# Shaping a minibinder for a mycobacterial tail assembly chaperone

Our target is the tail assembly chaperone from Mycobacterium: MTEVAGIKGTALDTRIKHSMLTDPVLQAELTGDEFRAFVNLTCFVVSLVSDGAFNGLQAELLVPHLDRPTLHRFVALGLIEADDDANCLMAGERWQWQSTREQIERMAKARRDNAERQAEWRKRKARDLESQPPWGTGND

Our starting minibinder: SSSGLGELPEEVLELILLAFVNLGSDDDPEQIARAIEILLMWPNETILKKLKAAEEHVQARLDAATDPEQRRRLEGALEAIRAAIEELEKNQ

Backbone model:
């Protein structure tokens, strides 16, 4: 079983900028249900670590509250670019709020490297403690 | 049972995952793991609604497809979706 520890759990957040409050597309063009679907889709695509690329048929199957009419609305409004229903790309400045694949992979690597350093430090400290009397140094 | 929340039959889960893989281009274990997490959160009623919508969509895509490999994948996905719908409706 291979799990990328740096990506599991809360390691991969979806970002929303405060400028969303005044975004005419997100606030005025989308219905409440469509906005919910857009946020869910963004989370789904971020989880793919794909720099915005996704399969629209797969998204329709899995993304909560997303249906085909809503996906087509997102294309019409410029939130998504699509060659067809299967070849979709999150588009525009709203996608730029999210981390890139390179950034995410770099963070995952840094977390693994740090965990390895902490594990080695604990091994060394345990080894050093074993080589001293239990109450031994006292003078620090 | 009065609840379908988060209790998707294992057989149905496997069929939906087969459809998911057939709709995509590769077998990414991370994507499959995330799909499982999503599917285990939803009520069966919600999943059934999504499967019926997907059936229509995939059928329309298959009707338009000419590439043999694309057709094979869409047919595989469609077969899996239909089986999942049948199984969920049988257990209601």
């Amino acid at each position: 079983m291979t799990e990328v520890a740096g990506i599991k759990g809360t390691a991969l957040d979806t970002r929303i900028k405060h400028s969303m409050l005044t975004d005419p597309v997100l606030q005025a063009e989308l219905t409440g249900d469509e906005f919910r679907a857009f946020v869910n889709l963004t989370c789904f695509v971020v989880s793919l670590v794909s720099d915005g690329a996704f399969n629209g048929l797969q998204a329709e199957l899995l993304v909560p509250h997303l249906d085909r009419p809503t996906l087509h609305r997102f294309v019409a409004l410029g939130l998504i670019e699509a060659d067809d229903d299967a070849n979709c790309l999150m588009a525009g400045e709203r996608w730029q709020w999210q981390s890139t694949r390179e950034q995410i992979e770099r963070m995952a690597k840094a977390r693994r490297d740090n965990a390895e350093r902490q594990a080695e430090w604990r091994k060394r400290k345990a080894r050093d403690l074993e080589s001293q009397p239990p109450w031994g140094t006292g003078n620090d | 049972s009065s609840s379908g929340l988060g209790e998707l039959p294992e057989e149905v889960l496997e069929l939906i995952l087969l459809a998911f893989v057939n709709l995509g281009s590769d077998d990414d274990p991370e994507q499959i793991a995330r799909a499982i997490e999503i599917l285990l959160m939803w009520p069966n009623e919600t999943i059934l609604k999504k499967l019926k919508a997907a059936e229509e969509h995939v059928q329309a895509r298959l009707d338009a497809a000419t590439d043999p490999e694309q057709r094979r994948r869409l047919e595989g996905a469609l077969e899996a979706i239909r089986a999942a719908i049948e199984e969920l409706e049988k257990n209601q």

Every structure and outcome here is a prediction, and none comes from measurement.

## Helix 3 and its partners

We begin with Arg61→Tyr and Asn91→Leu. The binder's Arg61 rests on target Leu57 and forms a salt bridge with target Asp84, while Asn91 has no lasting contact. Predicted affinity increases, and this mutant becomes the baseline, the design we build on. Tyr61 hydrogen-bonds to Asp84 and lies against target Leu57, Asp85 and Ala86. Leu91 stays out of contact, so the broad ring is the likelier contributor, though the changes are not tested separately.

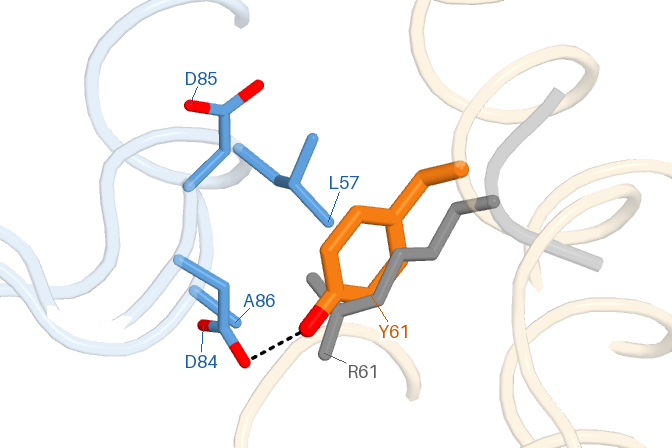
Arg61→Tyr beside target Leu57, Asp84, Asp85 and Ala86, with the old side chain gray, the new one orange and target residues blue. In every panel, a dashed line is a polar contact in that particular model; the text follows the consensus of the predictions, so the two can differ.

Next comes Lys50→Tyr, replacing a lysine that hydrogen-bonds to the target backbone at Glu60, Val63 and Leu66. The predicted loss is large, and we keep lysine. No reliable bound arrangement emerges. A lysine's ammonium group can serve several carbonyls at once, which a rigid ring with one hydroxyl probably cannot imitate.

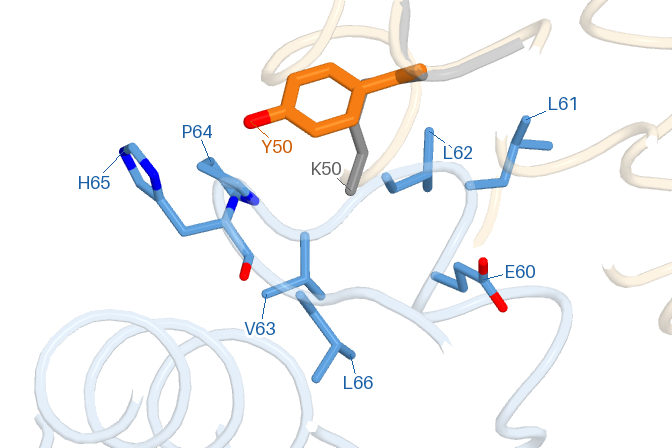
Lys50→Tyr laid onto the earlier pose, beside target Glu60 through Leu66.

## Around target Leu57, Gln58 and Leu61

Consider Phe20→Leu in helix 1. The phenylalanine touches target Gln58, Leu61 and Leu62, with a backbone hydrogen bond to Gln58. This mutant scores above the baseline and replaces it. Leucine keeps the same partners, and binder Arg34 settles against target Ser47. Perhaps the smaller side chain fits more comfortably, but the contacts offer little explanation.

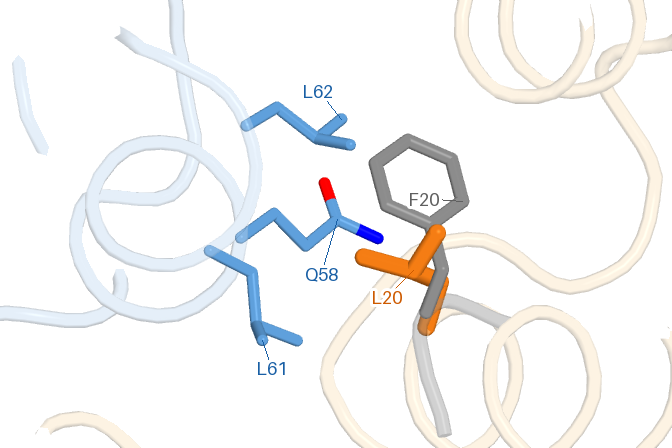
Phe20→Leu with target Gln58, Leu61 and Leu62.

In helix 4, Leu74→Arg changes a residue that only grazes target Leu57. Predicted binding is weaker, so leucine stays. Arginine finds no stable partner, and other contacts disappear, including the hydrogen bond from binder Tyr61 to target Asp84. The leucine may support the interface from behind.

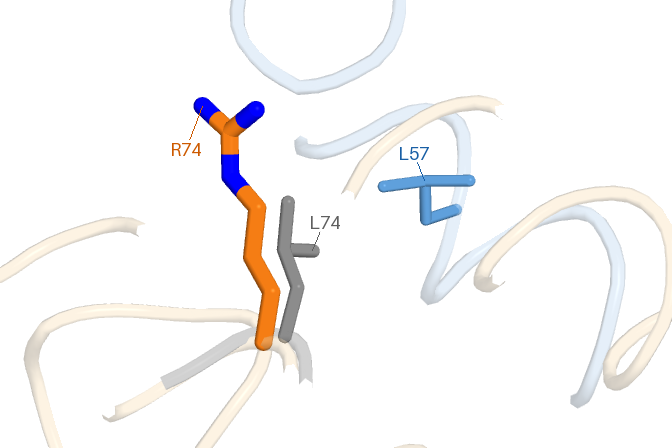
Leu74→Arg near target Leu57.

Now we combine Leu23→Phe, Trp42→Gln and Ala53→Tyr. Leu23 sits against target Leu57 and Gln58 and makes a backbone hydrogen bond to Asn55; Trp42 covers target Pro64, and Ala53 brushes target Glu60. The mutant scores far below the baseline and is dropped. Its placement on the target is uncertain. The new rings may crowd the interface, but we cannot single out a cause.

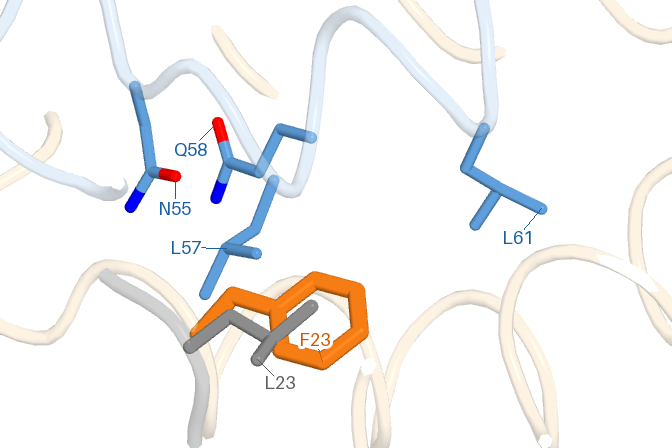
Leu23→Phe with target Asn55, Leu57, Gln58 and Leu61.

What about Leu23→Ile alone, at that same contact with target Asn55, Leu57 and Gln58? We get a predicted gain and carry it forward. Isoleucine preserves both the backbone bond and the packing, while binder Ala54 loosens from target Leu61. The contacts do not explain the gain, although branching nearer the backbone may suit this spot.

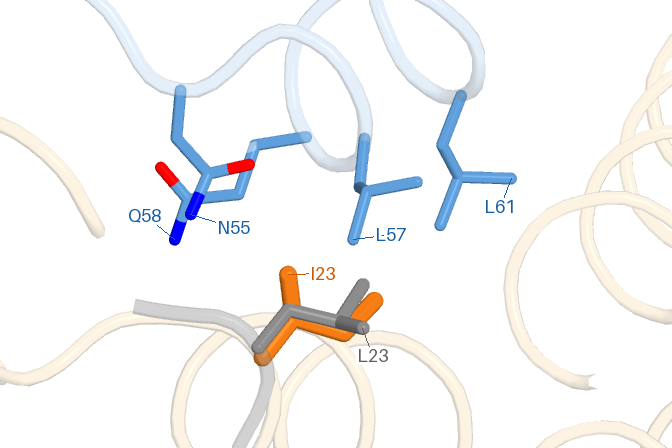
Leu23→Ile with target Asn55, Leu57, Gln58 and Leu61.

The next mutant carries Leu39→Ile, Leu51→Phe and Ala54→Lys. Leu39 leans on target Leu62, Leu51 skims target Leu61, and Ala54 just reaches target Glu60 and Leu61. Predicted affinity decreases sharply, and the baseline stands. There is no dependable complex to inspect. Light contact need not mean spare room, so the larger residues may collide with their neighbours, though any of the changes could be responsible.

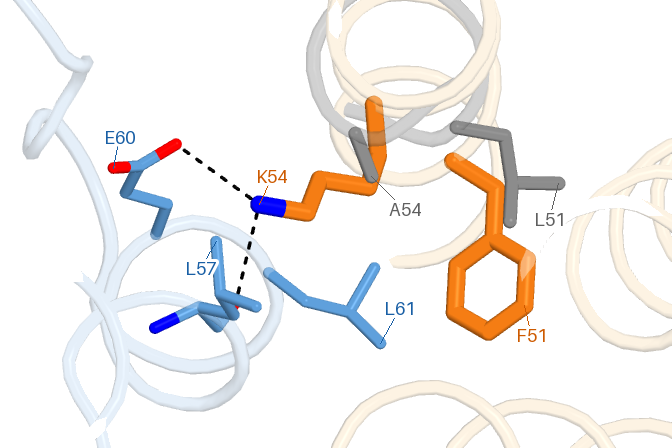
Ala54→Lys and Leu51→Phe near target Leu57, Glu60 and Leu61.

We then pair Ile23→Tyr with His57→Trp. Ile23 meets target Asn55, Leu57 and Gln58. His57 lies against target Leu57 and Arg68 and hydrogen-bonds to target Glu60 and Asp85. The result is a large predicted loss, and neither change is kept. The binder has no convincing position on the target. Both replacements add bulk, and tryptophan may also disrupt histidine's polar bonds.

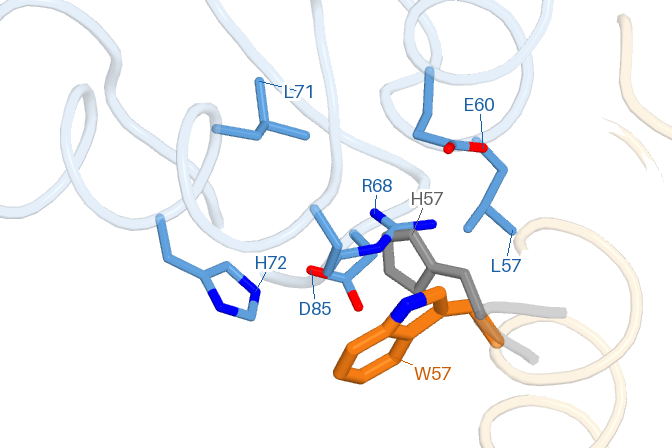
His57→Trp among target residues including Leu57, Glu60, Arg68 and Asp85.

## Target Leu62 and its surroundings

Take Leu13→Arg, Ala35→His and Gly76→Ala together. Of the old residues, only Ala35 in helix 2 consistently touches the target, at Leu62. Predicted binding is stronger, and all three changes enter the baseline.

His35 keeps that contact, reaches target Phe44 and hydrogen-bonds to target Ser47. Binder Asp27 gains a hydrogen bond to target Gln58, and binder Gln31 gains one to the Ser47 backbone. Binder Ile38 shifts from target Leu62 to Pro64. Histidine plausibly helps by combining packing with polar bonding, but Arg13 and Ala76, still out of contact, could act through the fold.

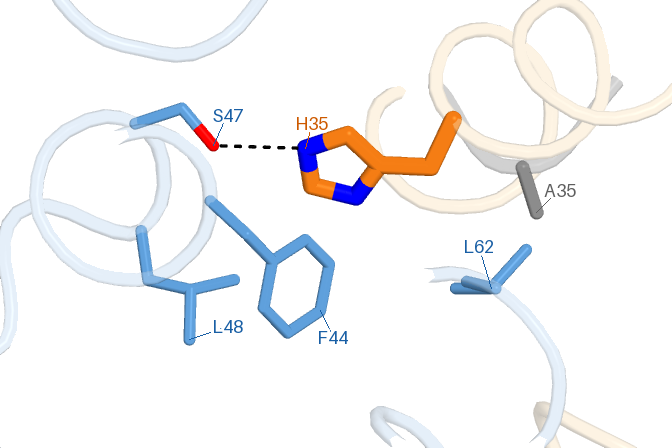
Ala35→His with target Phe44, Ser47, Leu48 and Leu62.

Now come Leu20→Ala, Lys50→Arg and Tyr61→Asp. Leu20 contacts target Gln58, Leu61 and Leu62, Lys50 holds the target backbone, and Tyr61 spans target Leu57, Asp84 and Ala86. This mutant scores far below the baseline, so we set it aside.

Arg50 retains the backbone bonds, but both it and Ala20 lose contact with target Leu61. Asp61 loses the bond to target Asp84 and brings its negative charge close to target Asp85. Thinner packing and charge repulsion are both reasonable suspects.

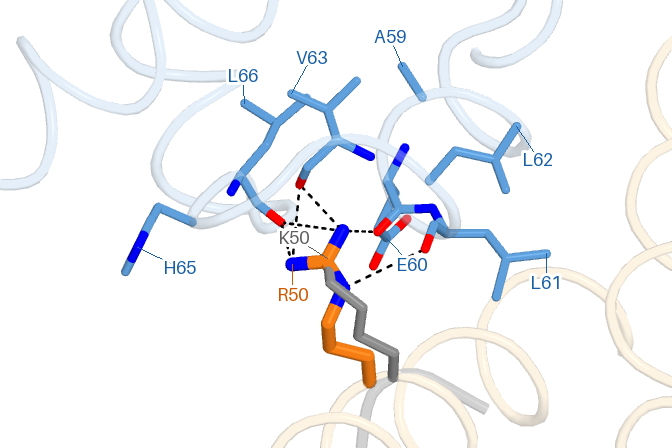
Lys50→Arg beside target residues including Glu60, Leu61, Val63 and Leu66.

Leu17→Ile and Glu86→Ala alter two binder residues without a regular target partner. Predicted affinity is essentially unchanged, and we retain the baseline. Neither replacement engages the target, which probably explains the indifference.

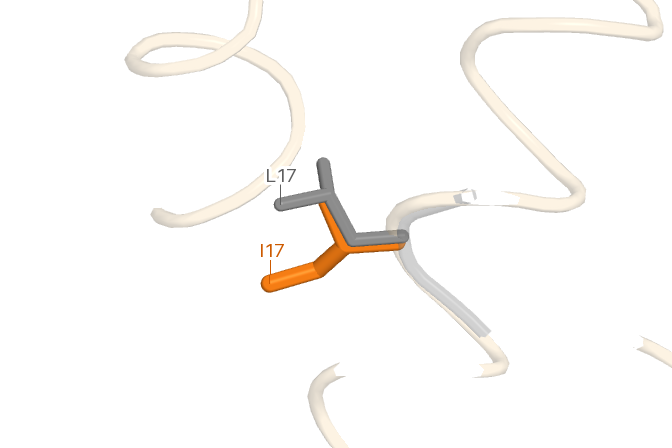
Leu17→Ile, with no target residue near enough to draw.

Ile36→Val trims a side chain that lightly touches target Leu62. The mutant scores about level with the baseline and is not adopted. Valine makes the same glancing contact, suggesting that the extra carbon contributes little.

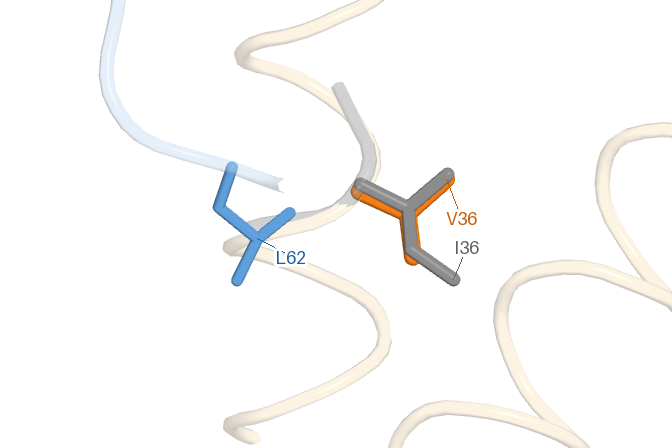
Ile36→Val near target Leu62.

## Along the target from Glu60 to Arg68

Here we try Trp42→Leu with Ala60→Glu. Trp42, in a binder loop, rests on target Pro64 and His65, while Ala60 has no persistent partner. Predicted binding stays about the same, and so does our choice of baseline. Leu42 keeps only Pro64, and the binder's new Glu60 forms a salt bridge with target Arg68. A loss and a gain may cancel, or both may be minor.

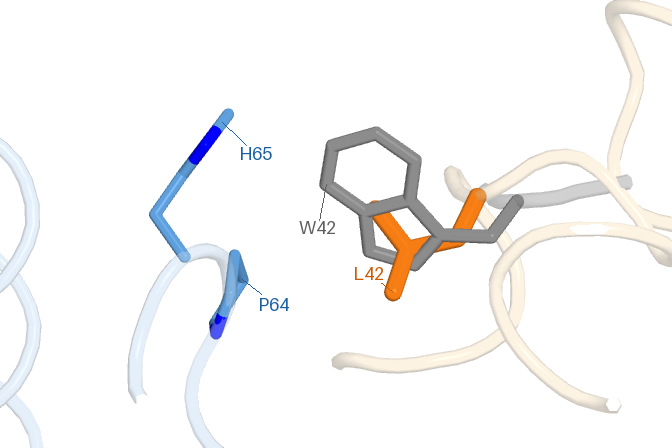
Trp42→Leu with target Pro64 and His65.

Ala54→Ser adds a hydroxyl where the binder just reaches target Leu61. There is no clear predicted gain or loss, and alanine stays. Serine brushes target Glu60 and Leu61, so another small residue seems to be tolerated here.

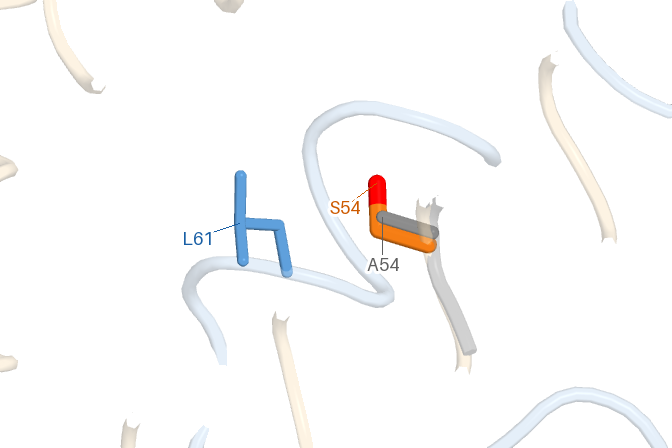
Ala54→Ser near target Leu61.

## Target Phe44, Leu61 and Leu62

With His35→Ile, we replace the ring that touches target Phe44 and Leu62 and hydrogen-bonds to target Ser47. Predicted affinity decreases greatly, so we keep histidine. Isoleucine still reaches both hydrophobic partners, but the Ser47 bond is gone, and binder Ile38 leaves target Pro64. Added contacts at binder His57 evidently do not compensate. This single change suggests that position 35 needs histidine's polarity or flat shape as well as packing.

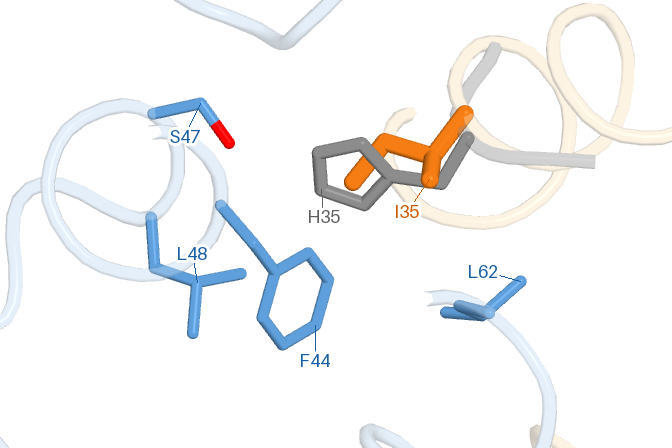
His35→Ile with target Phe44, Ser47, Leu48 and Leu62.

Another mutant combines Leu20→His, Ala53→Lys and Tyr61→Pro. Leu20 nestles against target Gln58, Leu61 and Leu62, Ala53 grazes target Glu60, and Tyr61 meets target Leu57, Asp84 and Ala86. Predicted binding is much weaker, and the baseline holds. The complex is too uncertain to read contacts from. Proline may distort helix 3, and histidine may sit poorly against leucines, but we cannot separate the three effects.

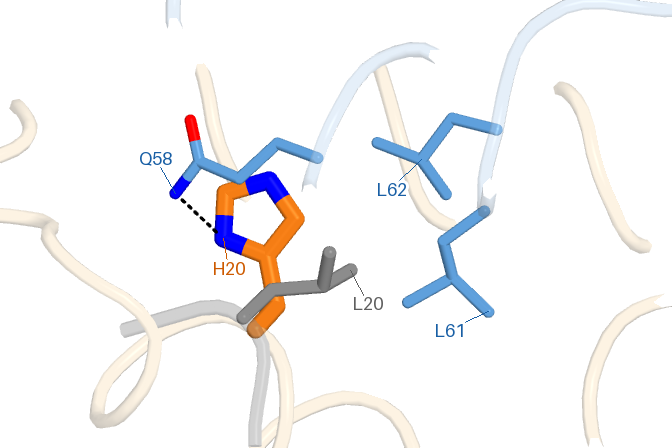
Leu20→His with target Gln58, Leu61 and Leu62.

## The whole interface

Our best design carries Leu13→Arg, Phe20→Leu, Leu23→Ile, Ala35→His, Arg61→Tyr, Gly76→Ala and Asn91→Leu. It scores far above the start, with a confidently predicted interface.

Its sequence: SSSGLGELPEEVRELILLALVNIGSDDDPEQIARHIEILLMWPNETILKKLKAAEEHVQAYLDAATDPEQRRRLEAALEAIRAAIEELEKLQ

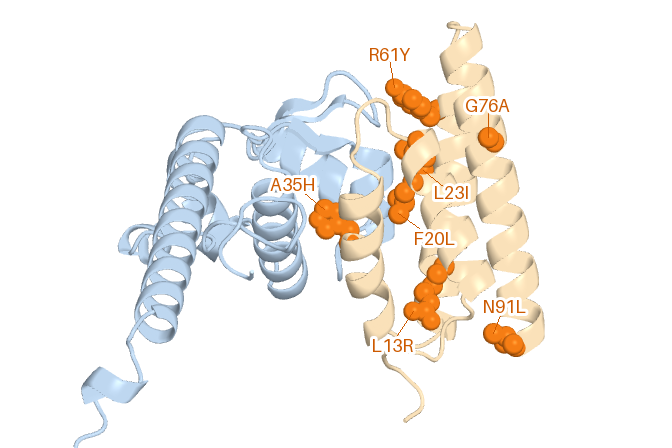
The final complex, with the target pale blue, the binder pale orange and side chains that differ from the start as orange spheres.

So what does this target want? The predictions favor medium-sized aliphatic residues against target Leu57, Leu61 and Leu62: leucine at binder position 20 and isoleucine at 23, alongside the retained Leu39 and Leu51.

Around that hydrophobic patch, they favor well-placed hydrogen bonds. Binder Lys50 holds the target backbone, His35 pairs packing with a bond to target Ser47, and Tyr61 does likewise with target Asp84. Binder His57 bonds to target Glu60. The evidence is firmest for positions 35 and 50, where single changes isolate the effect.

The predictions tolerate conservative changes at binder positions 17, 36 and 54, but argue against tyrosine at 50, isoleucine at 35 and arginine at 74. More tentatively, since these appear only in combinations, they disfavor larger rings at 23 and 57, added bulk at 51, 53 and 54, alanine or histidine at 20, and aspartate or proline at 61.